User: The target is RibT from Lactobacillaceae: MLVKYKNDYEKIAMGLLSFVPDLKPLDHLQTEMALYQNDPEYLLYLWRPADSRDFAGVVGVQVSQDIILVRHISLMPSERGTHQTFMVFDELAKLYPHQKLMGTFETTPLLVKWEKQRGEEPTPPEDDPR
The starting binder is a nanobody: EVQLVESGGGLVQPGGSLRLSCAASGFTISDYAVAWFRQAPGKEREGVSGINTGYGRTYYADSVKGRFTISSDNAKNTVYLQMNSLRPEDTAVYYCARAKPEPGGYIDLASLDYWGKGTLVTVSS

This is the structural model for those sequences.
């Protein structure tokens, strides 16, 4: 279950994001948090597994008309696995049924694997530059 | 006019090396990100490496980490891909493409707007 970030969750959200190696330094983490706090296009969701009272993951996105850019996905070490990551992407796709999930250089391989396991080939990157 | 021109492809034996160049014109590479992609026969185009020169971050696909090195020369407005320890599975047409940088030095692969024509790399005995 994805829960939209609110300021009450700042400490736990920062803790979960700090598992991303690039966000371990405090100044990098604070810069990332500022996007989610100040820019309406940048949204953060906390993930609560079924039968858990605790947040075990976080996903940061940039929202546009046609695309949801997955910037970061981070799970607690005890929840790390392809299955749990795919559950988060499934929930995110349900929240945004009219947009396509796309990624950064780092998150795209996970999204490609996710699309493949759903029994459909992922939409290939655009081959036709204008 | 924005253009990206790849060069440096060719035929090489397994274990060999090549250096690819992506010469940019019509924009300053330090204001953008540049990524290398490749497409092998019968396969989908895949990301290989990327660089956000303004932030100084580099990215590598797992299949090329430790063998490939991306770099830039801002004075020449050119991005390079040094490919070492080449394998037959590295055979592909290699393309460079321009992307918008994301805050924090990440590269948005949904923002690819200009592509080069590609350069062929063949790794064969």
């Amino acid at each position: 279950m994805l829960v939209k970030y609110k300021n009450d969750y700042e400490k736990i959200a920062m803790g979960l994001l700090s598992f991303v190696p690039d966000l371990k330094p405090l100044d990098h983490l604070q810069t990332e948090m500022a996007l989610y706090q100040n820019d309406p296009e940048y949204l953060l969701y906390l993930w609560r597994p079924a039968d858990s009272r605790d947040f075990a993951g976080v996903v940061g996105v940039q929202v546009s008309q046609d695309i949801i850019l997955v910037r970061h996905i981070s799970l607690m070490p005890s929840e790390r696995g392809t299955h749990q990551t795919f559950m988060v992407f499934d929930e995110l796709a349900k929240l945004y049924p009219h947009q396509k999930l796309m990624g950064t250089f780092e998150t795209t391989p996970l999204l490609v694997k996710w699309e493949k396991q759903r029994g459909e080939e992922p939409t290939p990157p655009e081959d036709d530059p204008r | 006019e924005v253009q990206l021109v790849e060069s440096g492809g060719g035929l090489v034996q397994p274990g060999g090396s090549l250096r690819l160049s992506c010469a940019a014109s019509g924009f300053t590479i330090s204001d953008y990100a540049v990524a290398w992609f490749r497409q092998a026969p019968g396969k989908e185009r895949e990301g290989v490496s990327g660089i956000n020169t303004g932030y100084g971050r580099t990215y590598y696909a797992d299949s090329v980490k430790g063998r490939f090195t991306i770099s830039s020369d801002n004075a020449k407005n050119t991005v390079y891909l040094q490919m070492n320890s080449l394998r037959p599975e590295d055979t592909a047409v290699y393309y460079c493409a321009r992307a918008k940088p994301e805050p924090g030095g990440y590269i948005d692969l949904a923002s690819l707007d200009y592509w080069g024509k590609g350069t062929l790399v063949t790794v064969s005995s």
Where do they meet?

Model: All structures and binding effects here come from computation, not measurement. Numbering runs sequentially along each chain, without an antibody scheme.

The nanobody's CDR3 loop lies across RibT strand residues including I67, L69, R71 and M102, and pairs backbone to backbone with RibT's G103 and F105. From CDR2, R57 forms a salt bridge with the target's D22, while Y59 rests against the target's loop residues F105 and E106.

User: Evaluate P101L/D108A as the first trial: better binder, worse binder, or equivalent?

Model: A far better binder, by prediction, so it becomes the current lead. Binder position 101 has no steady target contact before or after. At 108, alanine keeps the aspartate's contact with RibT's L69. Removing a charge beside that hydrophobic side chain plausibly helps, and replacing proline may alter the loop's shape, but neither swap can take the credit alone.

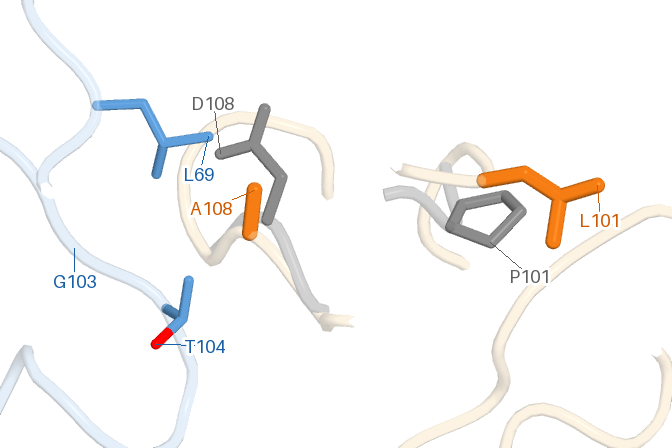
D108A and P101L with RibT's L69, G103 and T104, showing old side chains in gray, new ones in orange and target residues in blue. Dashes in these pictures mark polar contacts in a single prediction; only those that persist from model to model count as bonds in the text.

User: True or false: R57Q/E102V/I107V would outperform the current lead.

Model: False, it is predicted to underperform badly. In the lead, R57 and E102 form salt bridges with RibT's D22 and R71, and I107 pairs with the backbone of RibT's F105. Neutral replacements cannot keep those bridges, a likely cost, though the variant has no reliable pose to inspect.

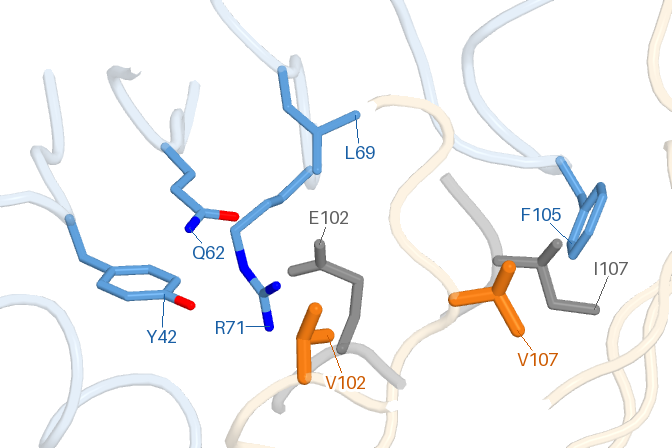
E102V and I107V with RibT's Y42, L69, R71 and F105.

User: True or false: Y106N/A108T/L109Q would boost affinity.

Model: False; predicted affinity drops sharply. The lead's Y106 hydrogen-bonds to RibT's D22 and leans on its H72, A108 touches its L69, and L109 nestles against its T104, F105 and T108. The variant cannot be placed with confidence. Trading an aromatic ring and nonpolar side chains for polar groups may undo this packing.

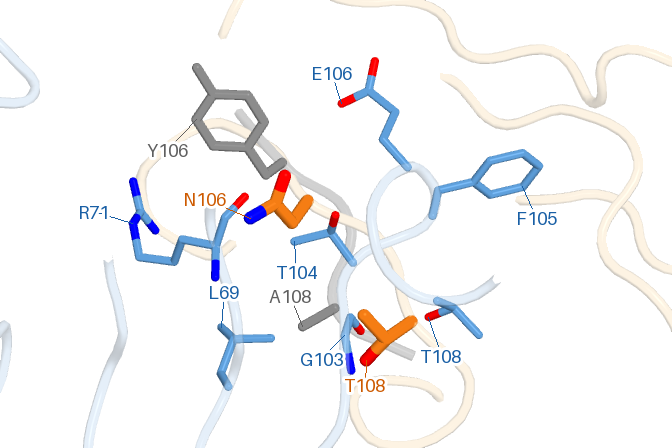
Y106N and A108T, laid onto the earlier design's pose, with RibT's L69, R71, T104 and F105.

User: Does P103R/L112V confer improved recognition of RibT?

Model: No, modelled recognition worsens greatly, and no dependable pose emerges. The lead's P103 sits against the target's L35 and Y42, its backbone hydrogen-bonded to the target's R71, while L112 only grazes RibT's tail. Arginine may disturb that fit, although the two swaps cannot be separated.

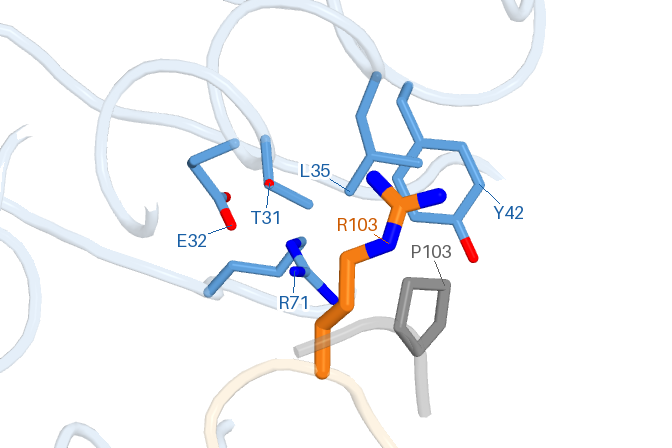
P103R, laid onto the earlier design's pose, with RibT's L35, Y42 and R71.

User: Evaluate A110P: better, worse, or equivalent?

Model: Better in the prediction, and it joins the current lead. Alanine touches only RibT's M102, whereas proline also reaches its I67 and L69. The ring probably covers this hydrophobic strand surface more fully, and may stiffen CDR3 too.

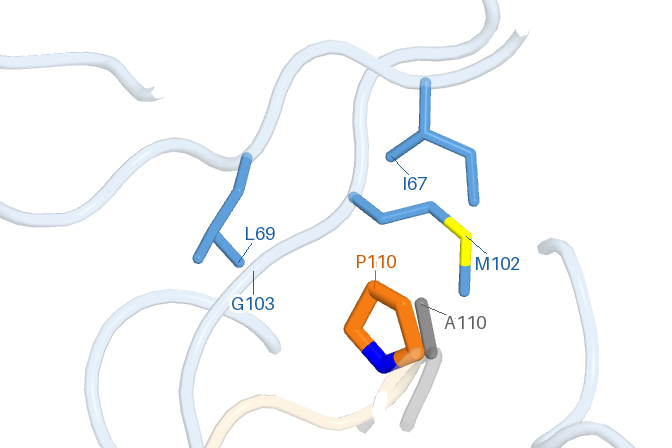
A110P with RibT's I67, L69, M102 and G103.

User: True or false: R57K/E102W/D113A would outperform the current lead.

Model: False, it is expected to fall far behind, and its pose is uncertain. Lysine keeps the charge that R57 offers the target's D22, but tryptophan cannot replace E102's salt bridge with the target's R71. Binder D113 has no steady contact to lose. The missing acid at 102 is a reasonable suspect, though unproven.

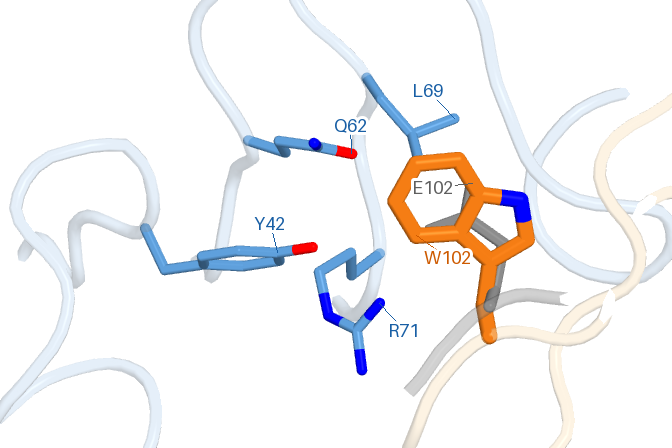
E102W, laid onto the earlier design's pose, with RibT's Y42, Q62, L69 and R71.

User: True or false: T53I/E102D/L109I would boost affinity.

Model: True, computed affinity goes up, and all three swaps enter the current lead. The shorter D102 preserves the salt bridge with RibT's R71. I109 keeps the backbone bond to RibT's G103, and now lies against the target's G103 and T104 rather than its T104 and T108. Binder position 53 makes no steady contact either way.

The pose also shifts, costing P103 its contact with RibT's Y42 and its backbone bond to RibT's R71. These contacts do not clearly explain the gain.

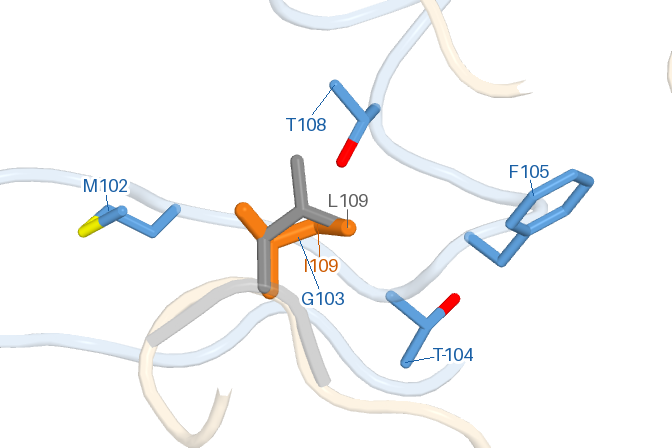
L109I with RibT's G103, T104, F105 and T108.

User: Does Y59W/I109N improve recognition?

Model: No, predicted recognition is far worse. W59 meets RibT's F105 and E106 as tyrosine does. N109 keeps the backbone bond but exchanges isoleucine's packing for a hydrogen bond to RibT's T108. Elsewhere, binder A35, F37 and I107 settle against the target's F105, and R57 loses a hydrogen bond to the target's H28. The new contacts may not make up for the nonpolar packing lost at 109.

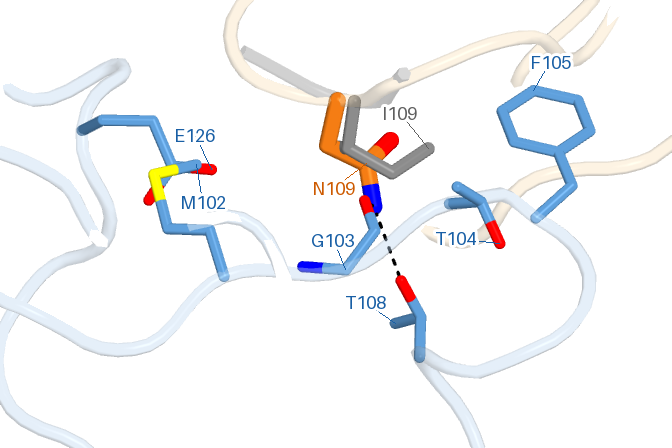
I109N with RibT's G103, T104, F105 and T108.

User: Evaluate R57Q/P103L: better, worse, or equivalent?

Model: A far worse binder, as modelled. R57 has a salt bridge to RibT's D22 and a hydrogen bond to its H28, while glutamine merely brushes both. L103 hardly meets RibT's L35, where proline rests. Binder W115 gains contact with the target's P129, but both swaps loosen contacts with RibT's helices, and either could explain the loss.

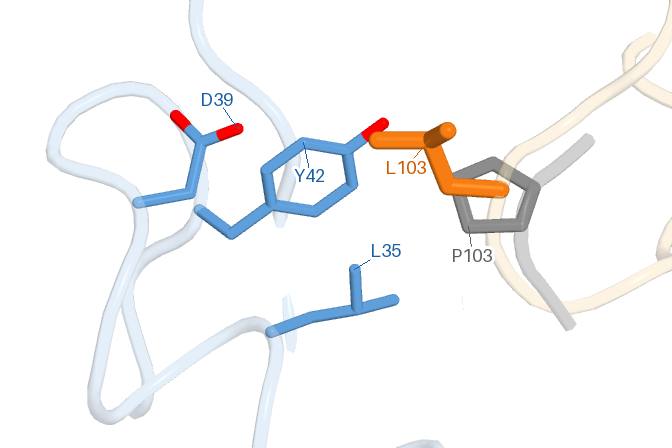
P103L with RibT's L35, D39 and Y42.

User: True or false: I109T/P110E would outperform the current lead.

Model: False, the prediction puts it far below. T109 keeps the backbone pairing with RibT's G103 and adds a hydrogen bond there, but gives up isoleucine's packing. E110 still touches the target's I67 and M102 while losing its L69. Polar and charged groups are costly to pull out of water, and this surface probably offers little in return.

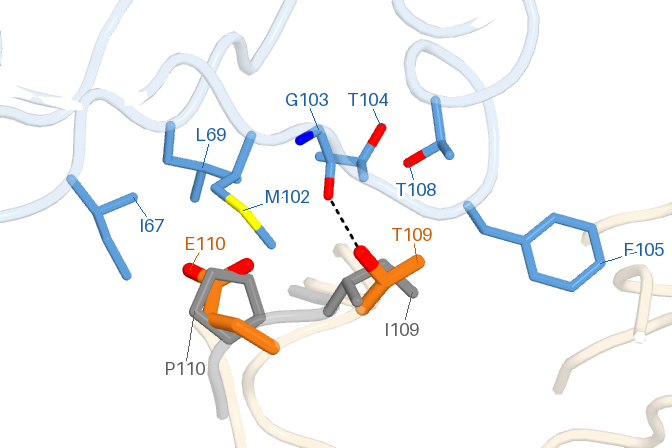
I109T and P110E with RibT's I67, L69, M102, G103 and T104.

User: True or false: G50D/P103L/P110N would boost affinity.

Model: False; expected affinity falls steeply, with no trustworthy pose. In the lead, G50 skims RibT's F105, P103 meets its L35, and P110 covers its I67, L69 and M102. Putting a charge near an aromatic ring and removing two loop-stiffening prolines could each contribute.

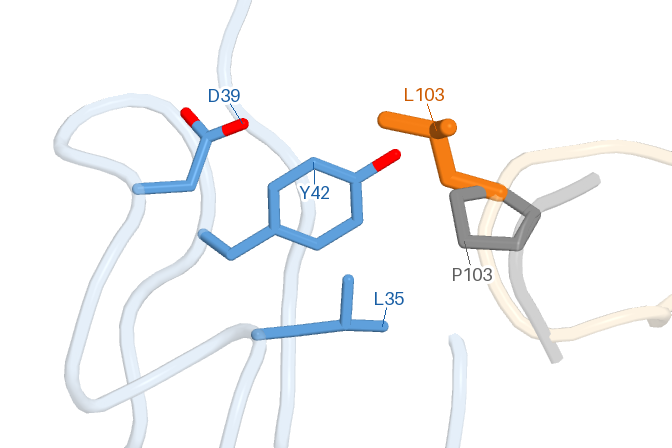
P103L with RibT's L35, D39 and Y42.

User: Does A108Y confer improved recognition?

Model: No, computed recognition worsens greatly. Tyrosine keeps alanine's contact with RibT's L69, reaches its R71 and T104, and hydrogen-bonds to that arginine. However, neighboring binder I109 loses its packing against the target's G103 and T104. The large ring seems to gain its contacts at the expense of the loop's fit.

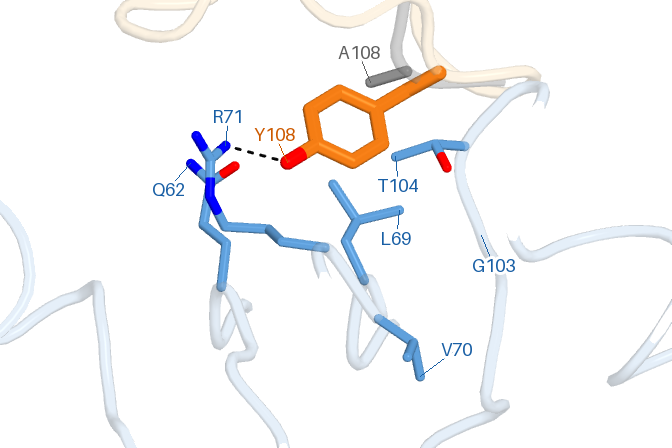
A108Y with RibT's L69, R71, G103 and T104.

User: Evaluate G104S/I107V/P110Y: better, worse, or equivalent?

Model: Far worse, by prediction. Where G104 only grazes RibT's R71, serine hydrogen-bonds to it and to RibT's E32. V107 keeps the backbone bond, and Y110 touches the same residues as proline. Binder Y106 trades packing against the target's D22 for contact with its R71 and a hydrogen bond to its H72. The contacts alone do not account for so large a loss.

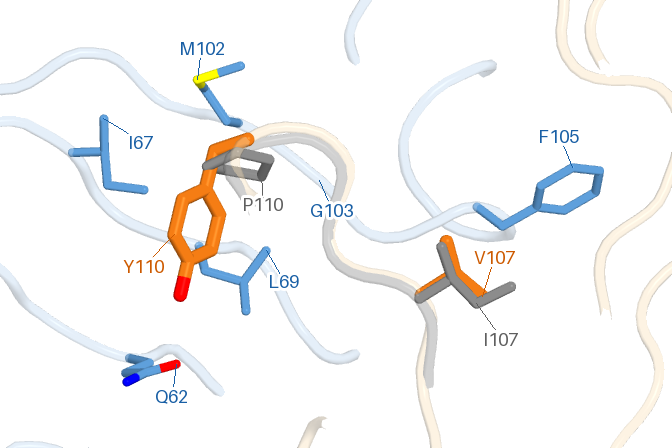
P110Y and I107V with RibT's I67, L69, M102 and F105.

User: True or false: Y106L/I109R/P110A would outperform the current lead.

Model: False, it is predicted to underperform. L106 lies against RibT's R71, H72 and T104 but lacks tyrosine's hydrogen bond to RibT's D22, which binder Y59 now engages. R109 keeps the backbone bond, yet packs against the target's R130 instead of its G103 and T104. A110 reaches only the target's M102. Thinner packing at 109 and 110 may contribute.

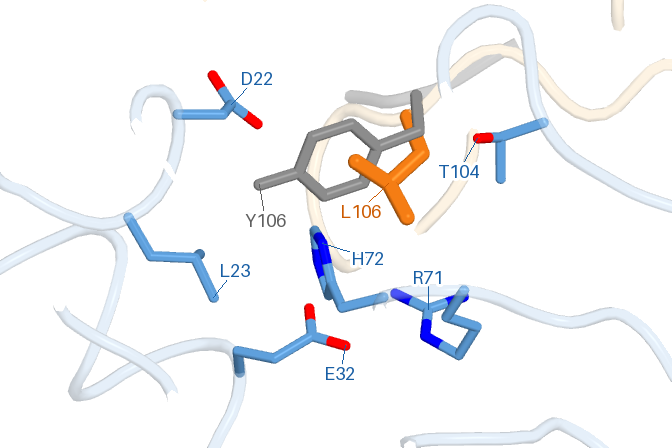
Y106L with RibT's D22, R71, H72 and T104.

User: True or false: I107T would boost affinity.

Model: False; modelled affinity goes down. Both residues make the same backbone hydrogen bond with RibT's F105, so the contacts leave the loss unexplained. Isoleucine's larger nonpolar side chain may help support the loop.

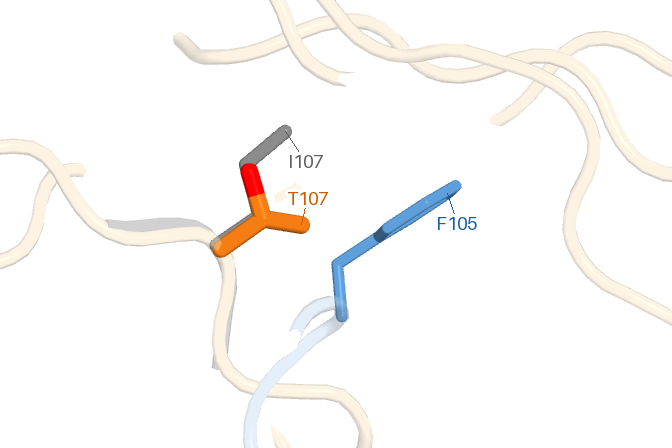
I107T with RibT's F105.

User: Does P110Q improve recognition?

Model: No, predicted recognition worsens. Glutamine retains contact with RibT's I67 and M102 but misses its L69. A flexible, polar side chain probably suits this hydrophobic patch less well than proline's compact ring.

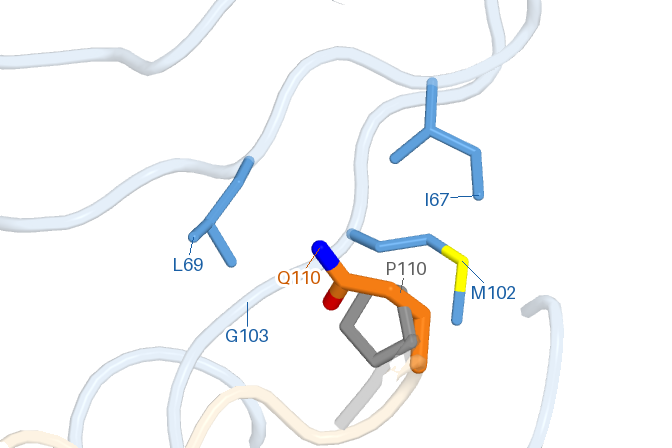
P110Q with RibT's I67, L69, M102 and G103.

User: Evaluate L101P/P103R/P110A: better, worse, or equivalent?

Model: A far worse binder, as computed. Position 101 still has no steady contact. R103 stays against RibT's L35 and adds a salt bridge to its D39, but A110 lets go of its I67 and L69. Binder R57 also loses its hydrogen bond to the target's H28, and I109 its packing against the target's G103. The new bridge apparently cannot offset the combined changes.

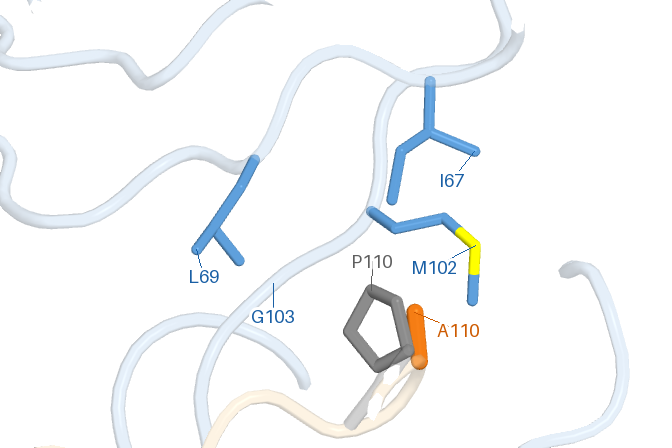
P110A with RibT's I67, L69, M102 and G103.

User: Which design comes out best overall?

Model: The lead from the seventh trial, carrying T53I/P101L/E102D/D108A/L109I/A110P. It is predicted to bind far better than the start, with a confidently modelled interface.

Its sequence is: EVQLVESGGGLVQPGGSLRLSCAASGFTISDYAVAWFRQAPGKEREGVSGINIGYGRTYYADSVKGRFTISSDNAKNTVYLQMNSLRPEDTAVYYCARAKLDPGGYIAIPSLDYWGKGTLVTVSS

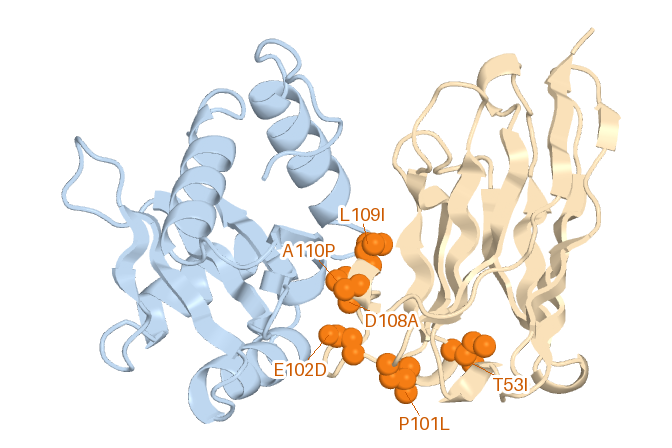
The whole final complex, with RibT pale blue, the binder pale orange and side chains that differ from the start as orange spheres.

User: What does this target want from a binder?

Model: The predictions favor a CDR3 that pairs its backbone with RibT's G103 and F105 while presenting nonpolar side chains: isoleucine at 107, a small alanine at 108, isoleucine or leucine at 109, and proline at 110 over the target's I67, L69 and M102. Single swaps support the choices at 107, 108 and 110, while the rest comes from combined swaps.

Around that core, they favor R57 facing RibT's D22 and H28, an acid at 102 facing its R71, P103 against its L35, Y106 beside its D22 and H72, and Y59 against its F105 and E106.

They disfavor bulk at binder position 108, polar replacements at 107, 109 or 110, and combinations that remove either salt bridge or replace P103. Added hydrogen bonds and salt bridges appear in several poorer variants, so a new contact needs weighing against the packing it displaces.